Scientist: A tryptophan lies among the helices of our target, a bacterial cysteine methyltransferase, just where a nanobody is modelled to sit.

The target sequence is: MKTEHHSTLHQRIFDLVEAIPAGKVATYGQIGAIVGGCSGRIVGFALASLRYTEDRQVPWQRVINRQGKISLTGPDAALQRALLEDEGVRFDTEGVIDLAEFGWKT

The starting nanobody, numbered sequentially rather than by an antibody scheme, is: QVQLVESGGGLVQAGGSLRLSCAASGLSSGNAILGWFRQAPGKEREFVAAIRRNGRTVYADSVKGRFTISRDNSKNTQYLQMNSLKPEDTAVYYCAAFERSYSGGSFLQSYWGQGTQVTVSS

The two are predicted to dock like this:
């Protein structure tokens, strides 16, 4: 599969991620399901491609994995956590976000 | 080839100020998030501050109100103004840049300077 269509699919992913309110989060799988025709992995790949779209300020920090955790590690994870905490998102002692409280309800 | 070069560290008395600078080159776009982390002896590297291209900032609670991060996008340079310094701010300060990149299930790639020592004496 892949990959050609491609600015349109990525644009739909970016548009949807931009709709996540500050203080809320969504999972990769949730984004993929709403966009349709793409997996959470494809959502992750689209977010990585943002380095090529210099002016677009997509709130990638609001996308997390299905366990309610940041999928990044080390300092990258610390950055994402800081951005989310600044928006009012809380993490428990194991680094898990309560999706019942902070999950985006579409 | 991304390079980050810090400057401005040194020895300062408690209550004093320092201004750190970090010049970046080789970033693939101007959309990188720029920031600072610090590491005190025997501790893990901890987040200090970050700034987006649009000027939005975020700070660790321990430095809010005392430190200010800024950036000059035309020079790919970021600054950390550190006021009201305390002995607990003593650490090696690393500037960082975070670009979006897909690798190993991650969509961020971080780049780091070599660090600059800040020592705050009481």
């Amino acid at each position: 599969m892949k990959t050609e269509h491609h600015s349109t699919l990525h644009q739909r992913i970016f548009d949807l991620v931009e709709a996540i309110p500050a203080g809320k989060v969504a999972t990769y799988g949730q984004i993929g399901a709403i966009v349709g025709g793409c997996s959470g992995r494809i959502v992750g790949f689209a977010l990585a491609s943002l380095r090529y779209t210099e002016d677009r300020q997509v709130p990638w920090q609001r996308v997390i994995n299905r366990q309610g955790k940041i999928s990044l590690t080390g300092p990258d994870a610390a950055l994402q956590r800081a951005l989310l905490e600044d928006e009012g998102v809380r993490f428990d002692t194991e680094g898990v976000i309560d999706l019942a409280e902070f999950g985006w309800k579409t | 080839q991304v390079q980050l070069v810090e400057s401005g560290g040194g020895l300062v008395q408690a209550g004093g100020s320092l201004r750190l600078s970090c010049a970046a080159s080789g970033l693939s776009s101007g959309n990188a998030i720029l920031g600072w982390f610090r590491q005190a002896p025997g501790k893990e590297r901890e987040f200090v501050a970050a700034i987006r291209r649009n000027g939005r900032t975020v700070y660790a609670d321990s430095v809010k109100g005392r430190f200010t991060i800024s950036r000059d996008n035309s020079k790919n340079t970021q600054y950390l103004q550190m006021n009201s310094l305390k002995p607990e701010d003593t650490a090696v300060y690393y500037c960082a840049a975070f670009e979006r990149s897909y690798s190993g299930g991650s969509f961020l790639q971080s780049y780091w300077g070599q660090g600059t020592q800040v020592t705050v004496s009481s």

How should I read the results?

Colleague: Structures and binding effects alike are computed predictions, not measurements. That tryptophan is the target's W60. Each variant makes one substitution in the current lead, initially the starting nanobody.

Scientist: What does F to M at position 98, in CDR3, do?

Colleague: It is predicted to be very harmful. The phenylalanine rests against the target's P75, D76 and L79, whereas methionine reaches only L79. The binder's S110 gains a hydrogen bond to D76, but that apparently cannot replace the broad ring.

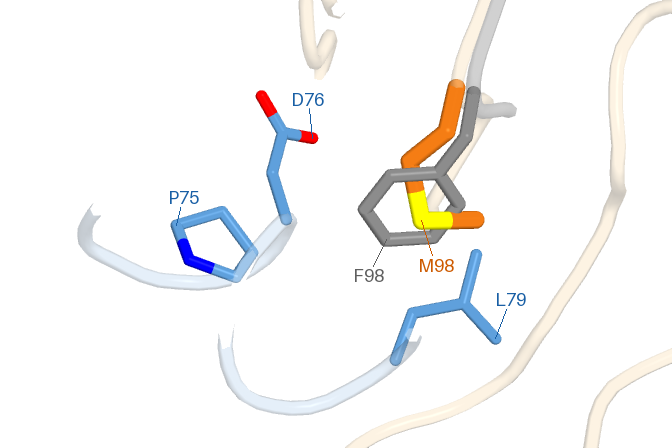
F to M at position 98, with the old side chain gray, the new one orange, and target P75, D76 and L79 blue. Only one of the repeated predictions is pictured each time, with dashes for its possible hydrogen bonds; a bond that most other predictions lack is treated as absent in the text.

Scientist: And I to P at position 33, in CDR1?

Colleague: The modelled interface deteriorates sharply. Isoleucine lies against the target's L79, and with proline the nanobody has no reliable placement. Proline may both shorten that hydrophobic reach and constrain the backbone.

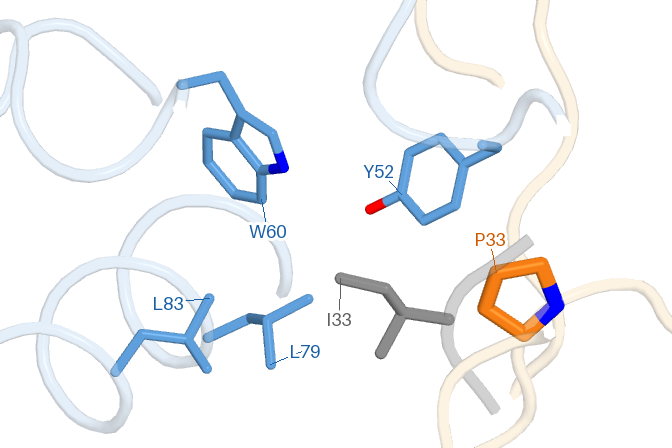
I to P at position 33, with target Y52, W60, L79 and L83.

Scientist: What about F to V at position 107, in CDR3?

Colleague: It is predicted to be harmless, though no gain, so the lead stays. Phenylalanine touches the target's Y28, L47, A48, W60 and L72, while valine keeps only L72. The contacts don't explain why losing so much costs so little.

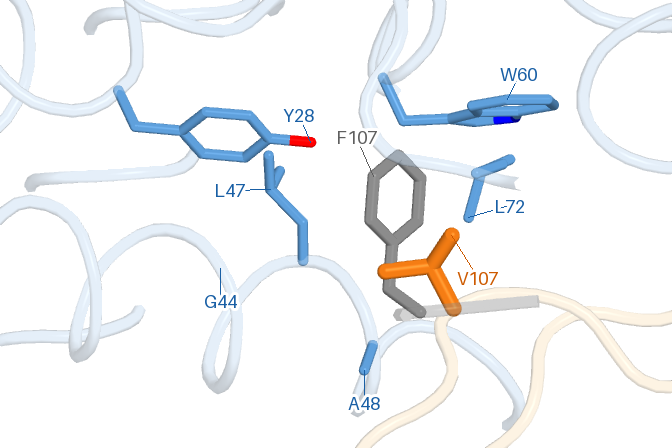
F to V at position 107, with target Y28, L47, A48, W60 and L72.

Scientist: How does S to D at position 28, in CDR1, fare?

Colleague: That variant is expected to be a much weaker binder. Serine only grazes the target's R51. An acid might seem a natural partner for arginine, yet the aspartate variant has no dependable pose from which to read a cause.

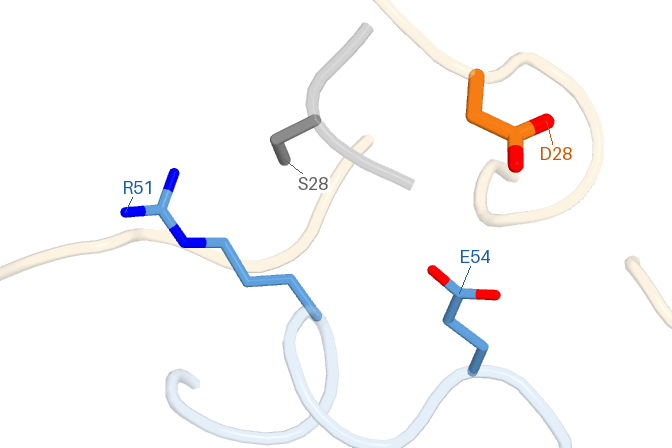
S to D at position 28, laid onto the earlier design's pose, with target R51 and E54.

Scientist: Y to H at position 102, in CDR3?

Colleague: The modelled interface is about as good as before. Tyrosine leans on the target's F45 and A48, while the smaller histidine just brushes A48 and S49. The binder's F107 trades target W60 for G44. Tyrosine's packing seems dispensable, but the substitution earns no place in the lead.

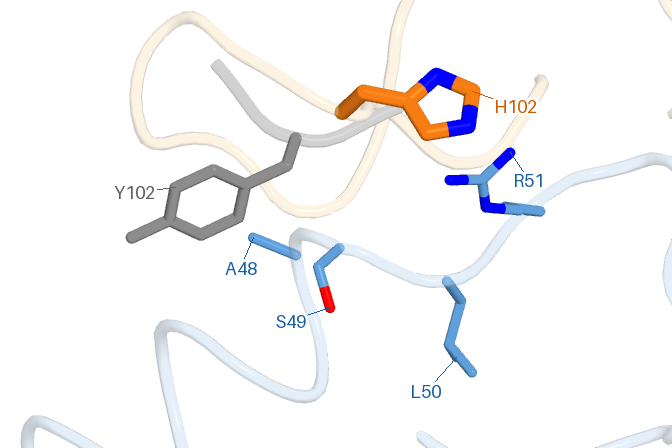
Y to H at position 102, with the old binder laid onto the new pose beside target A48, S49, L50 and R51.

Scientist: What happens with S to K at position 110, also in CDR3?

Colleague: It is predicted to destabilize the complex greatly. Lysine turns a faint contact with the target's D76 into a salt bridge, but the nanobody shifts. Its F47 gains target L79, while its F37, F98 and F107 lose A78, D76 and A48, respectively. The disturbed packing probably outweighs the charge pair.

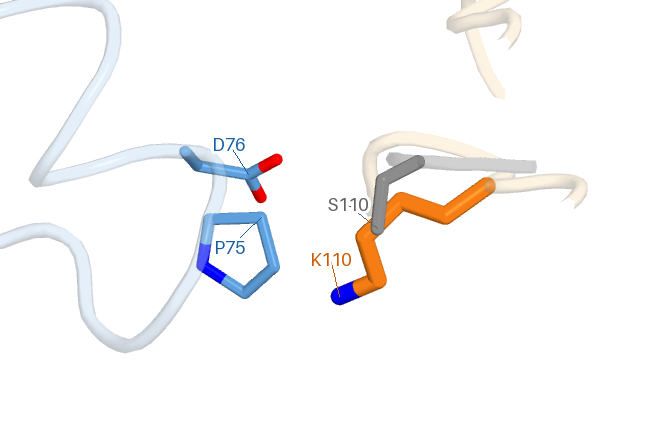
S to K at position 110, with target P75 and D76.

Scientist: And S to E at position 28?

Colleague: This is expected to leave affinity about unchanged, and the lead keeps serine. Glutamate forms a salt bridge with the target's R51, which serine only skims. Negative charge alone therefore cannot explain the aspartate result; glutamate's extra length may let it fit more comfortably.

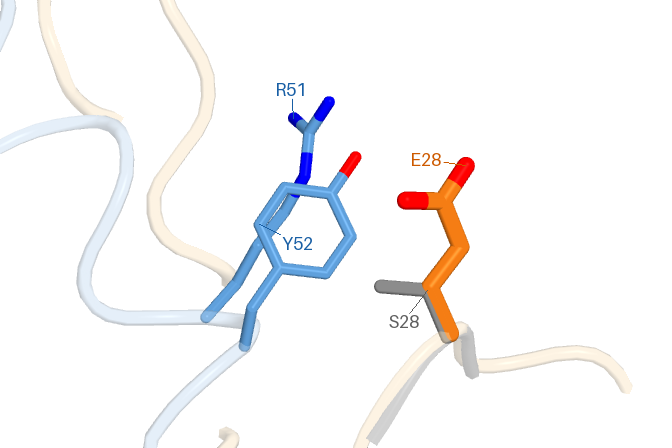
S to E at position 28, with target R51 and Y52.

Scientist: What of L to Y at position 108, in CDR3?

Colleague: It is expected to reduce affinity severely. Leucine nestles among the target's W60, L72 and D76, and tyrosine leaves the complex without a convincing arrangement. The long, rigid ring may not fit that space.

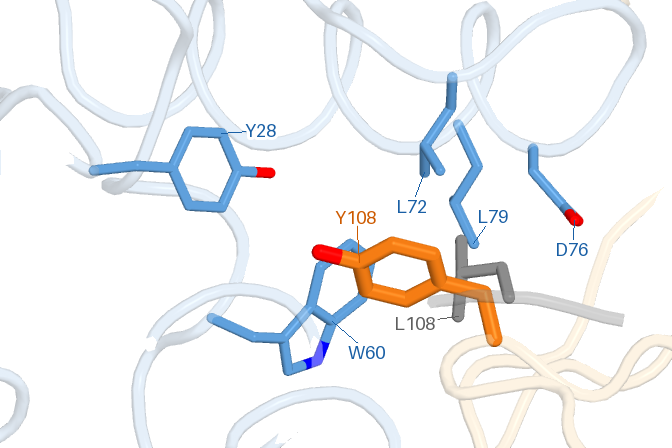
L to Y at position 108, with target Y28, W60, L72, D76 and L79.

Scientist: I to Q at position 33?

Colleague: Glutamine is predicted to be very harmful. As with proline, no trustworthy pose emerges. Since a flexible polar residue also fares badly, the likely common cause is losing isoleucine's hydrophobic fit against the target's L79.

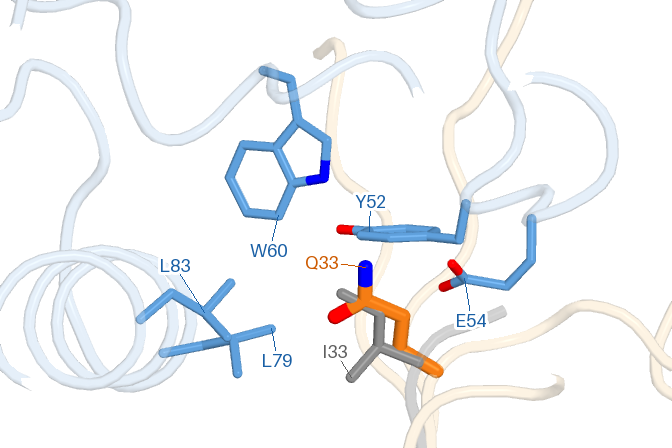
I to Q at position 33, with target Y52, E54, W60, L79 and L83.

Scientist: How about Y to W at position 102?

Colleague: The modelled interface improves, and this variant becomes the current lead. Tryptophan keeps tyrosine's contacts with the target's F45 and A48 and extends to R41 and G44. Elsewhere, the backbone of binder G30 hydrogen-bonds to target E54, and binder E99 forms a salt bridge with R51. Histidine and tyrosine fare alike, so the gain may need the larger ring system's reach along the helix.

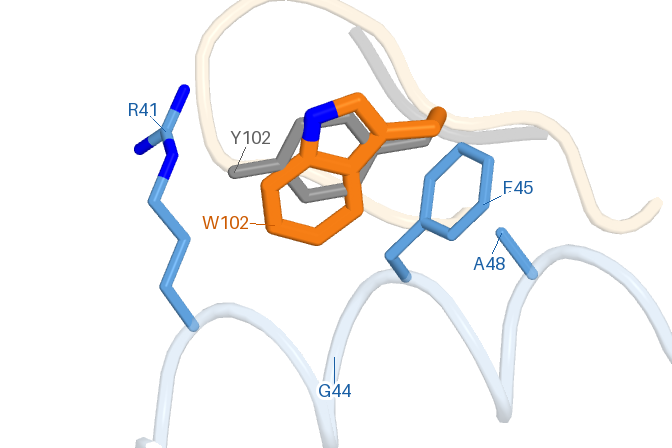
Y to W at position 102, with target R41, G44, F45 and A48.

Scientist: With W102 in place, what does S to G at position 106 do?

Colleague: This CDR3 substitution is predicted to be neutral and is not carried forward. Serine lightly touches the target's L72 and D76; glycine skims Y28, G44 and L72. New hydrogen bonds join binder N31 to target Q57 and the binder's G105 backbone to Y28. However, binder W102 and F107 both lose A48, and F107 loses Y28, so gains and losses may cancel.

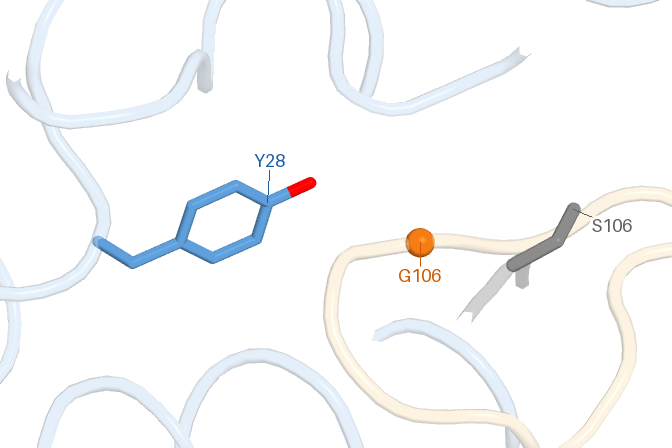
S to G at position 106, with the old binder laid onto the new pose beside target Y28.

Scientist: S to T at position 110?

Colleague: Threonine is expected to make a weaker binder. It presses on the target's P75 and hydrogen-bonds to D76, which serine hardly reaches, and binder S106 also bonds to D76. But binder F98 loses D76, and the links from binder G30 and E99 disappear. Lysine also parts F98 from D76, suggesting that larger side chains here disturb their neighbours.

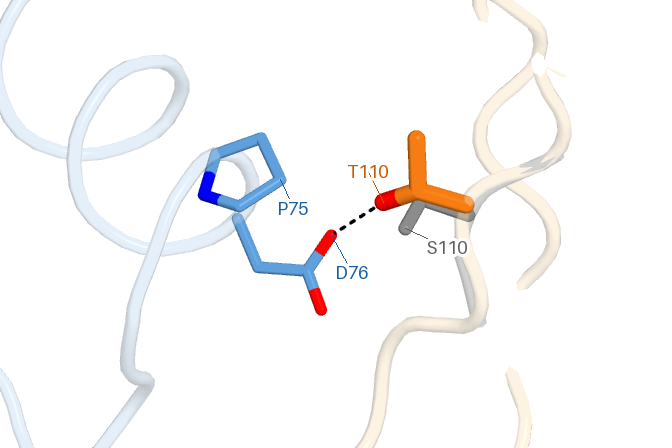
S to T at position 110, with target P75 and D76.

Scientist: And next door, Q to T at position 109?

Colleague: The modelled interface holds roughly steady, so the lead is unchanged. Glutamine has no consistent target contact, and threonine only brushes the target's D76. The hydrogen bond from binder G30 to target E54 goes, apparently at little cost.

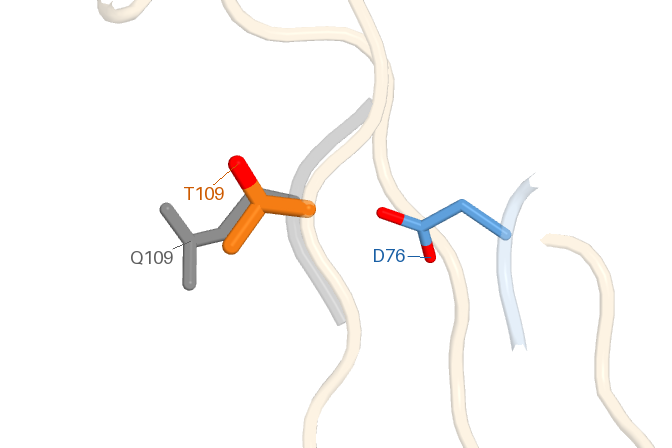
Q to T at position 109, with target D76.

Scientist: What about F to K at position 98?

Colleague: Lysine is predicted to destabilize the complex severely, and the nanobody finds no credible placement. Although the target's D76 offers an opposite charge, the neighbouring P75 and L79 are nonpolar. Together with methionine, this suggests that a flexible chain cannot stand in for the flat ring.

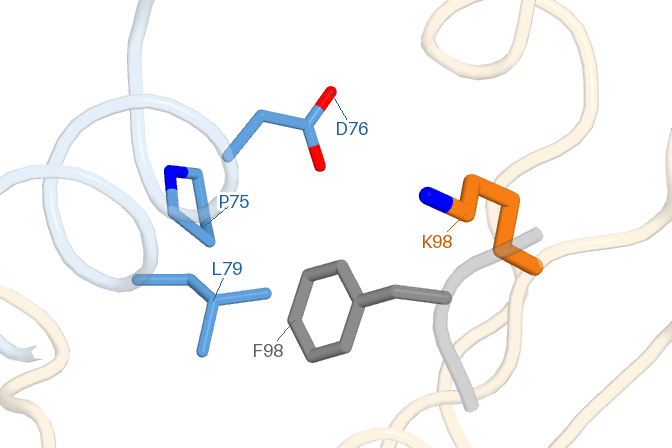
F to K at position 98, laid onto the earlier design's pose, with target P75, D76 and L79.

Scientist: R to F at position 100, in CDR3?

Colleague: It is expected to enhance affinity greatly, and it joins W102 in the current lead. Phenylalanine covers the same target residues as arginine, A48, L50, R51 and W60, and adds a backbone hydrogen bond to R51. Binder N31 gains a hydrogen bond to target Q57, while binder E99 loses its salt bridge. A neutral ring plausibly suits this largely hydrophobic patch better than a positive charge beside R51.

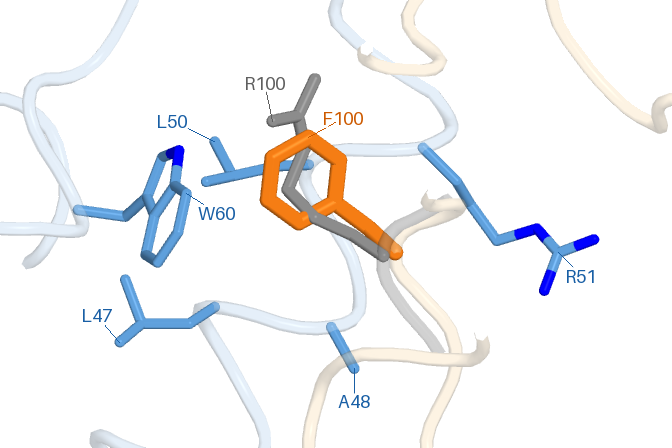
R to F at position 100, with target L47, A48, L50, R51 and W60.

Scientist: What does S to I at position 101, beside it, do?

Colleague: Predicted affinity hardly moves, and serine stays. Its hydrogen bond to the target's R51 gives way to isoleucine's glancing contacts with A48 and R51. A close approach of like charges, binder R56 and target R62, also disappears, which might offset that loss.

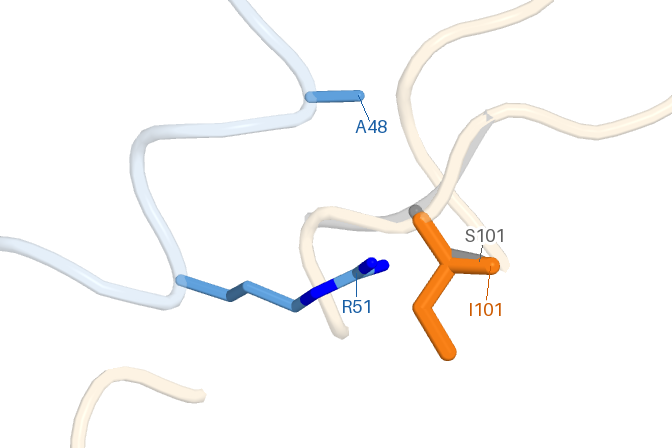
S to I at position 101, with target A48 and R51.

Scientist: And S to N at position 29, in CDR1?

Colleague: Asparagine is predicted to be harmless, without displacing the lead. Serine hydrogen-bonds to the backbone of the target's R51, whereas asparagine rests against that residue. The exchange appears roughly even.

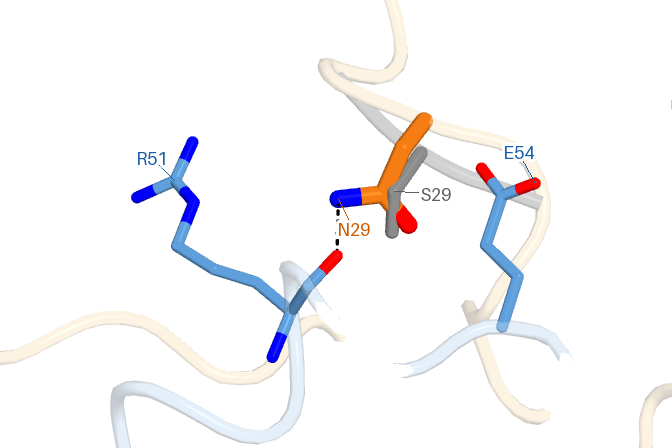
S to N at position 29, with target R51 and E54.

Scientist: Which design comes out best overall?

Colleague: The one combining Y to W at position 102 with R to F at position 100. It has a confidently modelled interface and is expected to be a much stronger binder than the start.

Its sequence is: QVQLVESGGGLVQAGGSLRLSCAASGLSSGNAILGWFRQAPGKEREFVAAIRRNGRTVYADSVKGRFTISRDNSKNTQYLQMNSLKPEDTAVYYCAAFEFSWSGGSFLQSYWGQGTQVTVSS

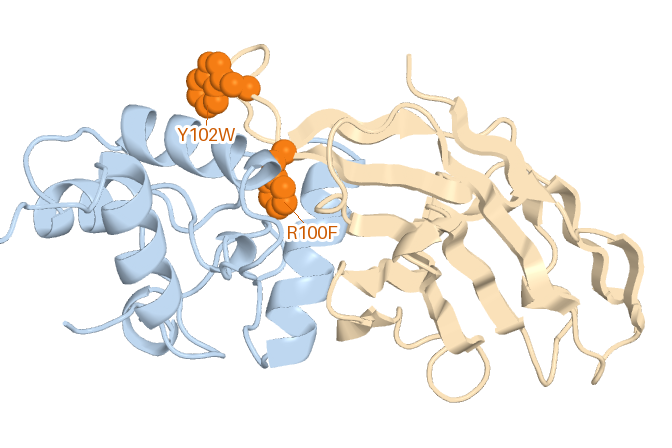
The whole final complex, with the target pale blue, the binder pale orange, and side chains that differ from the start as orange spheres.

Scientist: So what does this target want from a binder?

Colleague: The predictions favor well-fitted hydrophobic side chains, especially aromatic ones in CDR3. That means F98 over the target's P75, D76 and L79, F100 against A48, L50, R51 and W60, and W102 along G44, F45 and A48. They also favor aliphatic residues at binder I33 and L108, both touching target W60 in the best design. Binder position 107 tolerates valine despite its phenylalanine's wide contacts.

Avoid flexible chains at binder position 98, proline or glutamine at 33, tyrosine at 108 and aspartate at 28, and keep the small serine at 110. Polar links to the target's R51 and E54 seem exchangeable, and adding a salt bridge to R51 or D76 brings no predicted gain by itself, least of all when it disturbs the surrounding packing.